# A nanobody against the heme-binding domain of zebrafish neuferricin

A tyrosine on a loop marked the site studied here, on the cytochrome b5 heme-binding domain of neuferricin from Danio rerio. Neighbouring helices contributed phenylalanines, a tryptophan, a histidine and several charged side chains.

Target sequence: LLTKEQLSLYNGGKNSKGLYLAILGQVFDVEKGRKHYGPGGGYHFFTGKDASRAFITGDFTEAGLSNDVSDFSESQIVALYDWLSFYQRDYTPVGKLI

Starting nanobody: EVQLVESGGGLVQAGGSLRLSCAASGFTFSSYNMDWYRQAPGKQRVVVASIFSNGFIFYSNSVKGRFTISRDNAKNTVYLQMNSLKPEDTAVYYCAAHPPFSSPDDDEYWGQGTQVTVSS

This is the structural model for those sequences.
């Protein structure tokens, strides 16, 4: 299990532990996509973060980064599961967030 | 040779609208995820909106509700409709292309950018 703080150590930067992102509490190793998720890549803003809420809201500030989706509509929850399936298809799950 | 060519930038008054276009060539456009980024003077380049090959759309919070991203796979073009423009939207806007997750070693591509200036 990883805390949000521990996950932030997996942003692919200097001295990082690796390259991870999380959605719906599931942590994925995105190392094979390092060109895009690592430092300098266009998708780097997704990494090292629990972005469950932010995938829908677009708010990647500290206040917007959360796994709390209790106020989301049914269509928003379906969209989040579609995002999860998108990563599950091509990336390796490596753990869960607390 | 891959090319991403942005157009549609310019000077506009606050509250106005602009439509950016990005014409793509040299790769299988329909399989790529397409993005708009912007870079304001003295700031880091940040994502504005993305439209994925599977149809998923992401907007940054700062533009959600004002900007609309779309793509036309028959024309190999991605668009950004920018409404209710604010001086804070002033930046160079870049089109970007990212490969599908199944081909992670393929390159990402970037356009040269188009300037958008919103006067108060």

All structures and binding outcomes here came from computation rather than measurement. Residues are numbered sequentially along each chain, without an antibody scheme.

In the starting model, the nanobody's Asp35, Phe52 and His98, from CDR1, CDR2 and CDR3 respectively, converged on that tyrosine, the target's Tyr43. CDR2 also covered the target's Phe60, Trp83 and Phe86, while CDR3 ran past its Lys35 and His36. A script chose the mutations, and each variant was made from the running best and compared with it.

## CDR2 and the aromatic surface

The first variant combined Asn33 to Trp in CDR1 with Phe56 to Val and Phe58 to Val in CDR2. Predicted affinity fell, and the starting design was retained. The binder's Phe56 had rested against the target's Asp82 and Trp83, and Phe58 against its Phe45 and Phe60, whereas Asn33 only grazed its Tyr43. The variant could not be placed reliably. Short valines may have left the aromatic surface uncovered, although the bulky tryptophan could also have interfered.

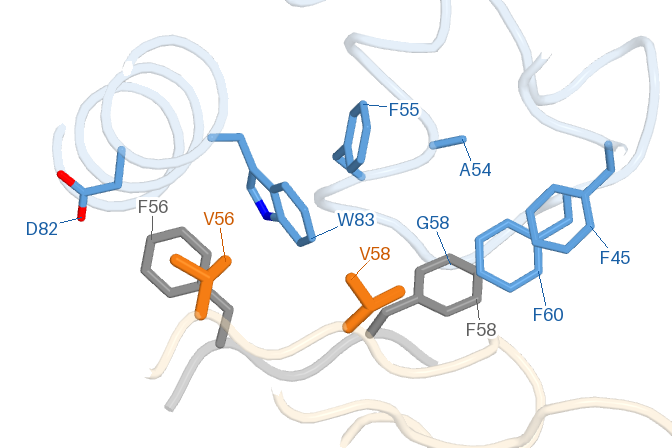
Phe58 to Val and Phe56 to Val, with old side chains in gray, new ones in orange and target residues, including Phe45, Phe60 and Trp83, in blue. Only one of the repeated predictions is pictured each time, with dashes for its possible hydrogen bonds; the text goes by what most predictions agree on, which may be fewer bonds.

When Phe56 to Asn was tried alone, the modelled interface improved, and this variant became the running best. Asparagine preserved the packing against the target's Asp82 and Trp83 and added a hydrogen bond to the backbone of Asp82. A compact amide probably suited this partly polar stretch of helix better than a phenyl ring did.

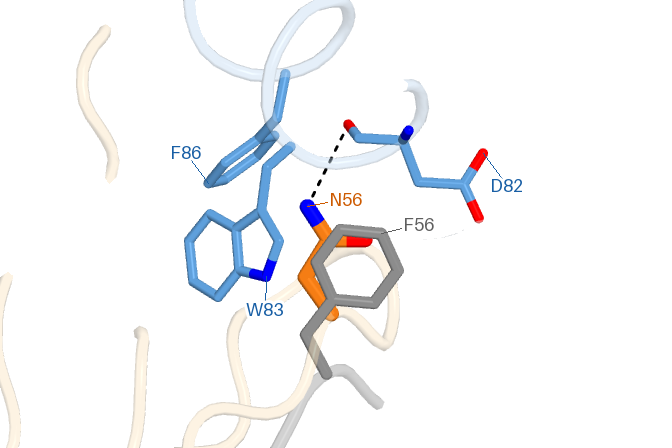
Phe56 to Asn beside the target's Asp82, Trp83 and Phe86.

Asn54 to Trp, in the same loop, made predicted affinity fall sharply. The asparagine had lain against the target's Phe86, and with tryptophan no dependable binding arrangement emerged. An aromatic neighbour does not guarantee room for another ring, and the indole may simply have been too large.

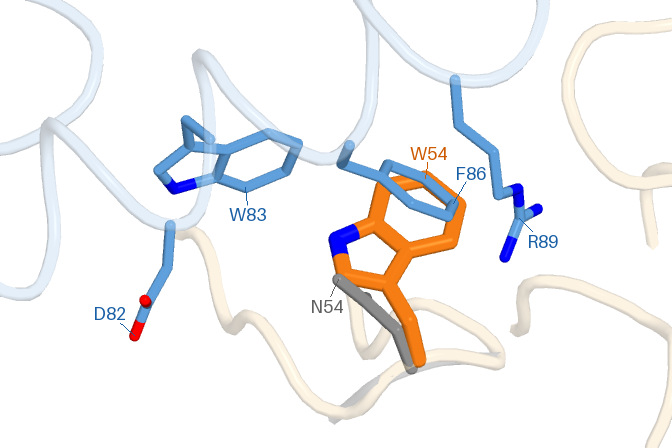
Asn54 to Trp, overlaid on the earlier design's pose, near the target's Asp82, Trp83, Phe86 and Arg89.

Phe52 to Tyr was combined with the CDR3 mutations Pro104 to Ile and Asp107 to Gly, and the modelled interface deteriorated greatly. Previously, Phe52 had nestled among the target's Tyr43, Trp83 and Phe86, Pro104 had touched its Lys32 and made a backbone hydrogen bond to its His36, and Asp107 had formed a salt bridge with its Lys35. The new complex was too uncertain to interpret. A hydroxyl forced among aromatic rings and a missing charge were both plausible costs.

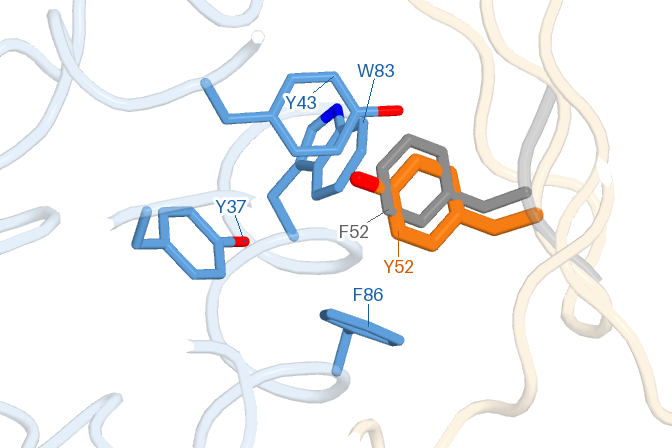
Phe52 to Tyr among the target's Tyr37, Tyr43, Trp83 and Phe86.

With Asn56 to Tyr and, in CDR3, His98 to Ile, predicted affinity fell. Tyr56 touched the target's Ala79 and Trp83 and hydrogen-bonded to Asp82, though no longer to its backbone. Ile98 kept the histidine's contact with the target's Tyr43 but lost that with His36. Elsewhere, CDR3 gained contacts, yet the binder's Asp35 let go of Tyr43 and its Phe52 left the target's Phe86. These indirect losses may have outweighed the gains.

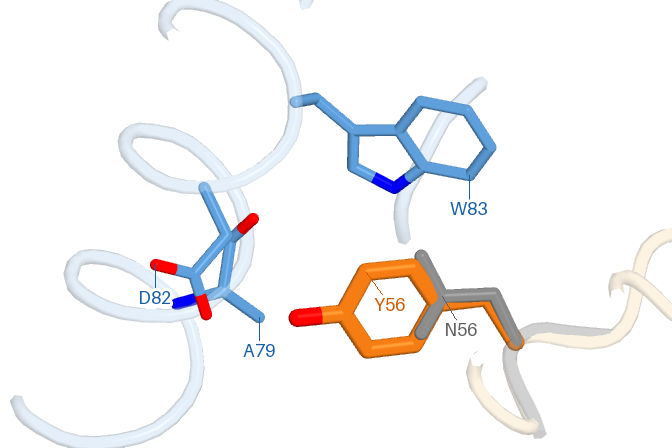
Asn56 to Tyr, with the old binder overlaid on the new pose, beside the target's Ala79, Asp82 and Trp83.

Another variant carried Asn33 to Ser, Phe52 to Arg and Phe58 to Gly. Predicted affinity fell steeply, and no credible pose was found. In the running best, Asn33 was peripheral, but Phe58 lay among the target's Phe45, Phe46, Phe55, Phe60 and Trp83. Glycine would leave that hydrophobic space empty, while arginine at position 52 would bring a charge into the adjoining aromatic cluster.

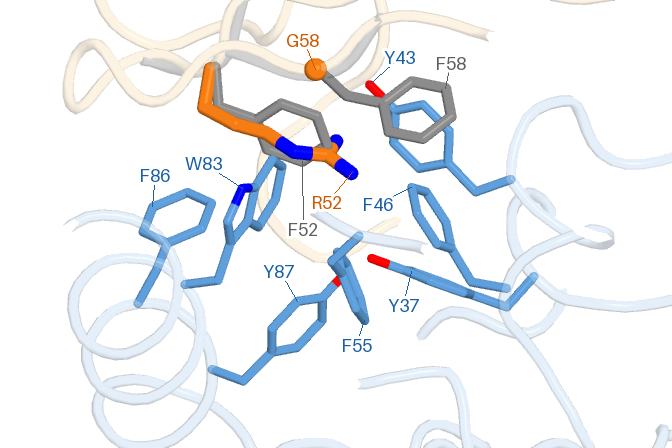
Phe58 to Gly and Phe52 to Arg, overlaid on the earlier pose, with the target's Tyr43, Phe46, Phe55, Trp83 and Phe86.

## Around the target's Tyr43

The modelled interface deteriorated severely with Asp35 to Thr, Phe52 to Pro and Phe58 to Leu. Asp35 had hydrogen-bonded to the target's Tyr43, and the phenylalanines had supplied broad aromatic packing. Proline might also have distorted the CDR2 backbone, but without a trustworthy structure or separate mutations the cause remained open.

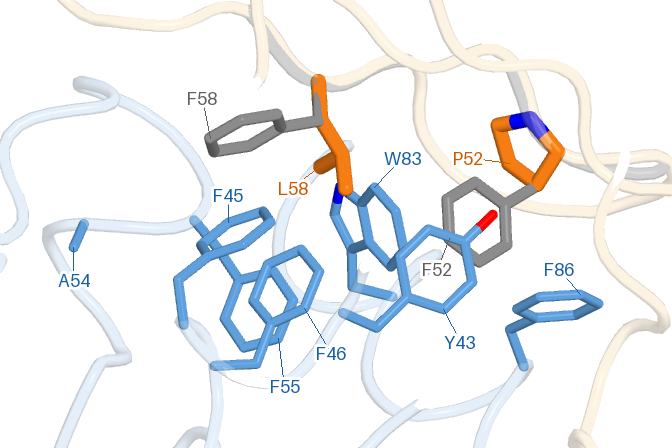
Phe58 to Leu and Phe52 to Pro, overlaid on the earlier pose, facing the target's Tyr43, Phe46, Phe55 and Trp83.

Ser50 to Asp in CDR2, together with Asp107 to Glu, produced a large fall in predicted affinity. Ser50 had only brushed the target's Tyr43, and Asp107 had paired with its Lys35. The variant's placement was unresolved. Since glutamate preserved the negative charge, burying a new carboxylate near aromatic rings seemed the likelier problem, although the longer side chain at position 107 could not be excused.

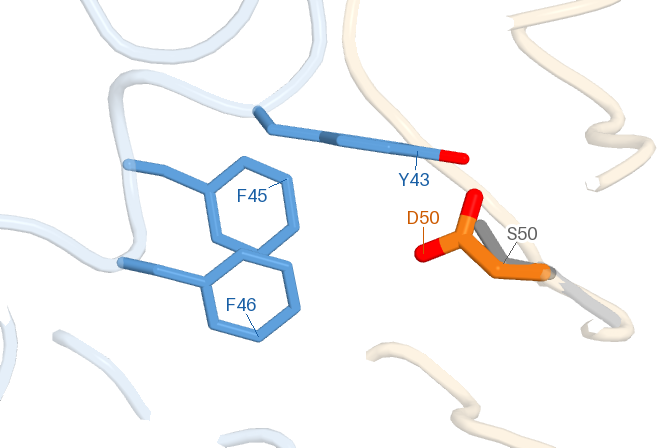
Ser50 to Asp, overlaid on the earlier pose, near the target's Tyr43, Phe45 and Phe46.

## CDR3 and the polar rim

Within CDR3, Phe101 to Ser, Ser103 to Asp and Glu108 to Asp were introduced together. Predicted affinity rose, and all three were carried forward. Phe101 had contacted the target's Tyr37, Phe86, Tyr87, Asp90 and Tyr91; serine kept the Tyr91 contact and hydrogen-bonded to the backbone of Asp90. Position 103 made no lasting contact in either form, and Asp108 maintained the hydrogen bond to the target's His36. A small polar residue may have fitted this rim better, but contacts were also lost elsewhere, so the structure did not fully explain the gain.

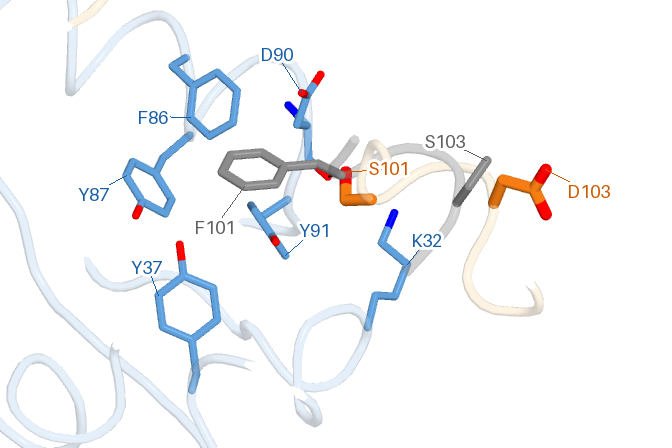
Phe101 to Ser and Ser103 to Asp, with the target's Lys32, Tyr37, Asp90 and Tyr91.

His98 to Asn left predicted affinity essentially unchanged, so histidine stayed. By then, His98 lay against the target's His36 and Tyr43 and hydrogen-bonded to the latter. Asparagine gave up the packing on Tyr43 but retained the hydrogen bond and the His36 contact, suggesting that a neutral polar group could stand in for the ring.

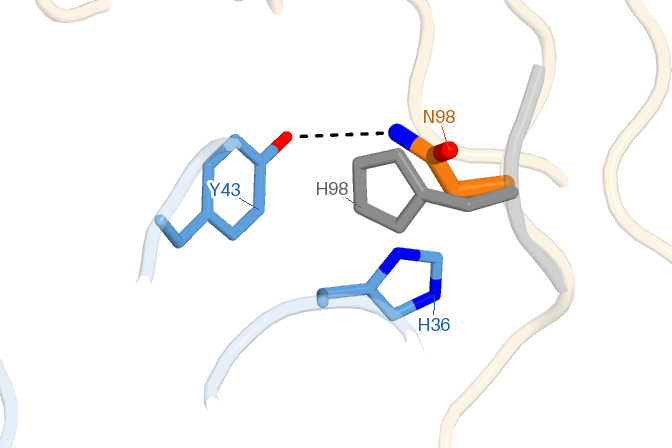
His98 to Asn beside the target's His36 and Tyr43.

## The charged borders of the site

After Asn56 to Arg and Tyr59 to Trp in CDR2, the modelled interface deteriorated. Arginine reached the target's Ala79 and formed a salt bridge with its Asp82, replacing the hydrogen bond to that residue's backbone. Position 59 remained marginal with either ring. Exposed salt bridges compete with water and often yield little, which may have applied here, although the tryptophan's share was unknown.

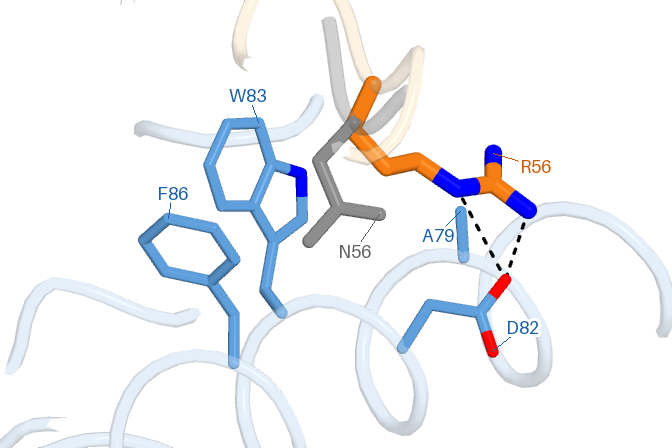
Asn56 to Arg alongside the target's Ala79, Asp82, Trp83 and Phe86.

Predicted affinity held steady with Pro104 to Tyr, which was not adopted. The proline at this stage only skimmed the target's Lys32 and Lys35. Tyrosine lay more fully against Lys32, but contact with a flexible lysine apparently added little.

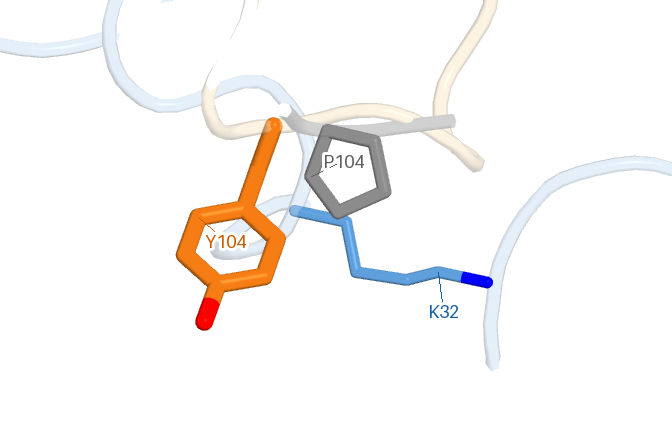
Pro104 to Tyr next to the target's Lys32.

Pairing Asp35 to Arg with Ile57 to Leu in CDR2 made no appreciable difference to predicted affinity, and the running best stood. The nanobody, however, adopted a different pose. Arg35 abandoned the target's Tyr43 to touch its Val78 and form a salt bridge with its Asp82, while position 57 shifted its glancing contact from the target's Trp83 to Tyr81. The tie therefore did not show that arginine fitted the original arrangement.

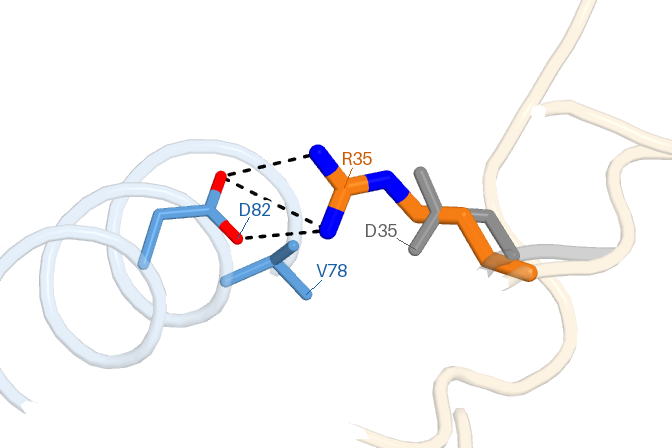
Asp35 to Arg, with the old binder overlaid on the new pose, near the target's Val78 and Asp82.

The combination of Asn54 to Ile, Asp107 to Glu and Asp108 to Arg caused predicted affinity to fall a long way. Asn54 had sat loosely by the target's Asp82, Phe86 and Arg89, while the aspartates had engaged its Lys35 and His36. The prediction settled on no reliable complex. Reversing a charge near those target residues could have been unfavourable, but no mutation was isolated.

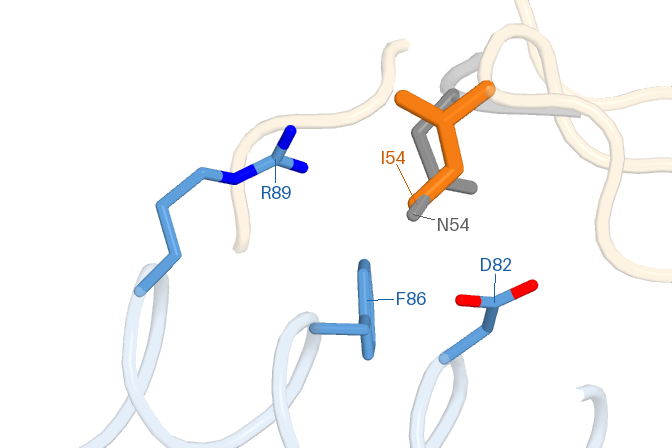
Asn54 to Ile near the target's Asp82, Phe86 and Arg89.

## CDR2 and CDR3 across the site

With Phe52 to Arg, Phe58 to Ile and His98 to Glu, the modelled interface deteriorated. Arg52 still lay against the target's Trp83 and Phe86 but traded packing on its Tyr43 for a hydrogen bond. Ile58 retained the target's Phe55, Phe60 and Trp83 while losing Tyr43 and Phe46, and Glu98 kept only the target's His36. Each mutation thus removed packing around Tyr43, which new contacts elsewhere apparently did not repay.

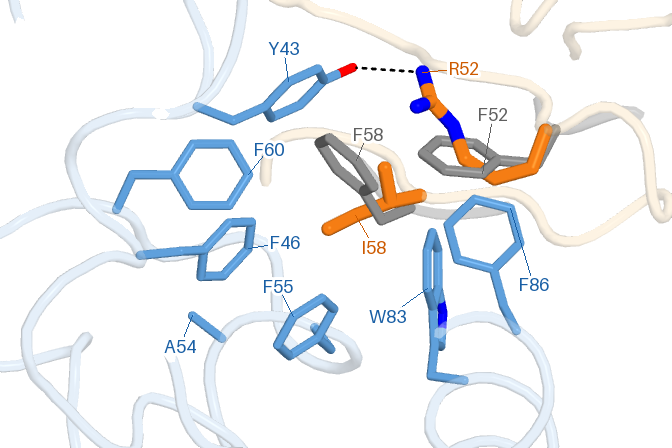
Phe58 to Ile and Phe52 to Arg among the target's Tyr43, Phe46, Phe55, Phe60, Trp83 and Phe86.

Ser53 to Asp in CDR2 was tried with Pro99 to Ile in CDR3. The modelled interface improved, and the pair entered the running best. Ser53 had lacked a stable partner, whereas aspartate formed a salt bridge with the target's Arg89, despite the like charge of its nearby Asp90. Position 99 still only grazed the target's His36. The binder's His98 gained a hydrogen bond to that histidine as Asp108 lost its own, and Pro100 settled against the target's Asp90. The new charge pair, an adjustment of CDR3, or both could have accounted for the gain.

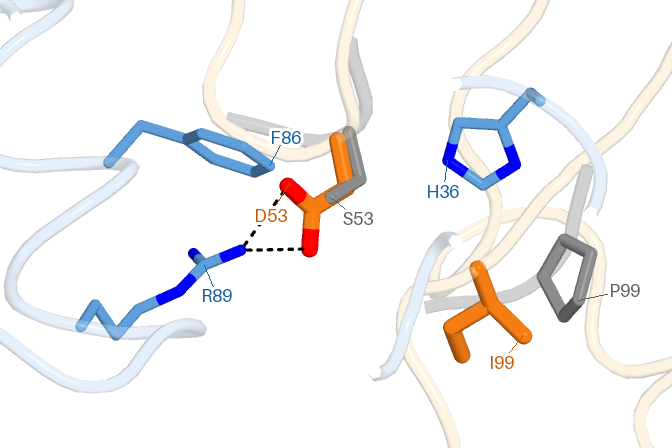
Ser53 to Asp and Pro99 to Ile, with the target's His36, Phe86 and Arg89.

## The target's His36 and Tyr43

His98 to Pro, on its own, sent predicted affinity falling sharply. Histidine had both touched and hydrogen-bonded to the target's His36 and Tyr43; proline merely rested against His36. Its side chain cannot form hydrogen bonds and it constrains the backbone, which may also explain why the binder's Pro100 withdrew from the target's Asp90 and Tyr91.

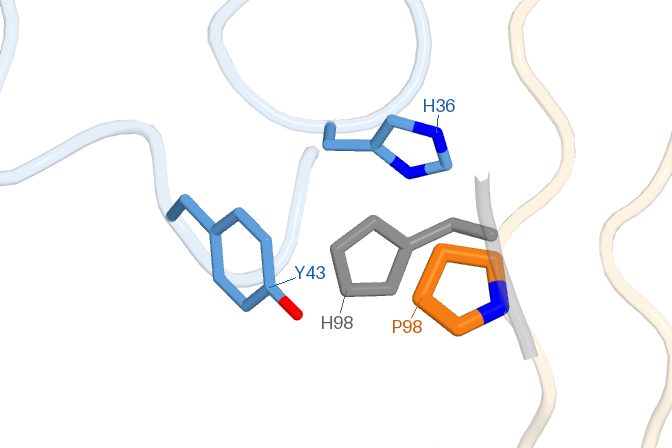
His98 to Pro beside the target's His36 and Tyr43.

A variant bearing Asp53 to Glu, His98 to Val and Pro100 to Trp showed a severe deterioration of the modelled interface. Glu53 preserved the salt bridge to the target's Arg89. Trp100 left the target's Asp90, spread over its Gly33, His36, Tyr37 and Tyr91, and hydrogen-bonded to Tyr91. Val98, like proline before it, retained only packing against His36. That resemblance pointed to the loss of the histidine's polar contacts, without proving the other mutations harmless.

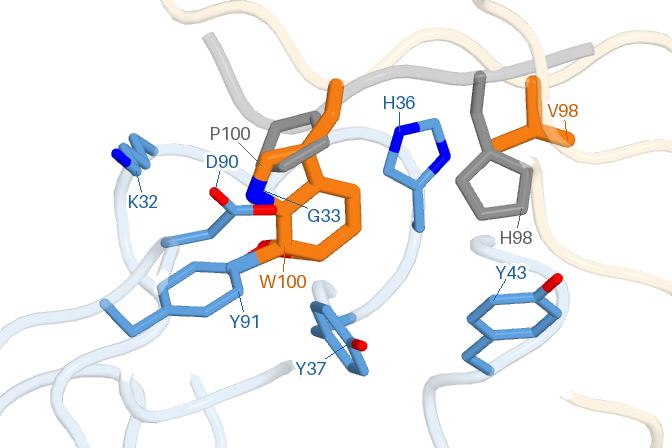
Pro100 to Trp and His98 to Val, with the target's His36, Tyr37, Tyr43, Asp90 and Tyr91.

When Asp35 to Leu, Asn54 to Gly and Pro104 to Lys were combined, predicted affinity fell heavily. Leucine still touched the target's Tyr43 but could not hydrogen-bond to it, and the binder's Ser50 and Phe58 also lost their hold on that tyrosine. Positions 54 and 104 went from faint contact to none that persisted. Depriving the tyrosine hydroxyl of partners was a reasonable explanation, although glycine might also have loosened CDR2.

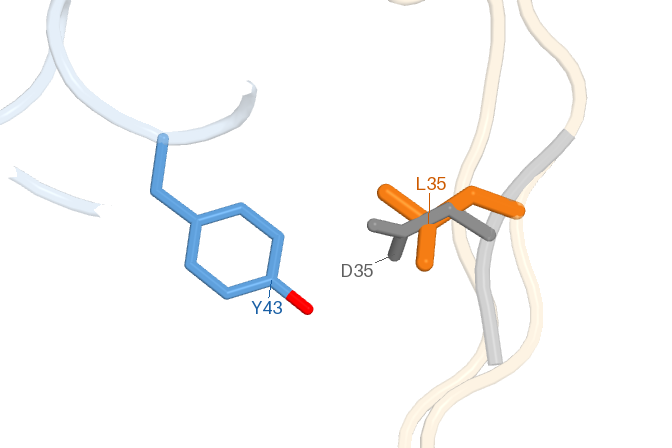
Asp35 to Leu against the target's Tyr43.

## The whole interface

The best design overall carried Ser53 to Asp, Phe56 to Asn, Pro99 to Ile, Phe101 to Ser, Ser103 to Asp and Glu108 to Asp. Its predicted affinity was far above that of the start, and its interface was modelled with confidence.

Final nanobody: EVQLVESGGGLVQAGGSLRLSCAASGFTFSSYNMDWYRQAPGKQRVVVASIFDNGNIFYSNSVKGRFTISRDNAKNTVYLQMNSLKPEDTAVYYCAAHIPSSDPDDDDYWGQGTQVTVSS

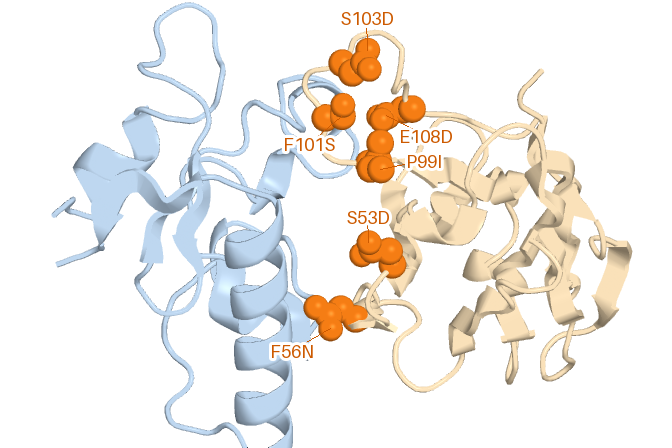
The final complex, with the target in pale blue, the binder in pale orange and side chains that differ from the start as orange spheres.

The predictions favoured a binder that covered the target's aromatic surface while satisfying the hydroxyl of its Tyr43. The binder's Phe52 and Phe58 supplied the cover, together contacting the target's Tyr43, Phe46, Phe55, Phe60, Trp83 and Phe86. Every variant replacing either fared worse, though always alongside other mutations. The binder's Asp35, Ser50 and His98 supplied hydrogen bonds to Tyr43, and asparagine was a comparable substitute at position 98.

Around this core, the models preferred compact polar side chains: Asn56 against the backbone of the target's Asp82, Asp53 opposite its Arg89, and Asp107 opposite its Lys35. The binder's Ser101, acquired with other mutations, ended in a backbone hydrogen bond with the target's Lys32, while framework residues Asn61 and Lys64 held the target's backbone at Gly58 and Ile56.

The clearest choices to avoid were tryptophan at binder position 54 and proline at 98, each sharply unfavourable alone. Combined variants also argued, less firmly, against aliphatic or acidic residues at 98, a carboxylate at 50, a positive charge at 108 and long side chains at 56. Extra contact alone did not reliably raise predicted affinity; the favoured designs adjusted the rim while keeping the packing and hydrogen bonds around the target's Tyr43.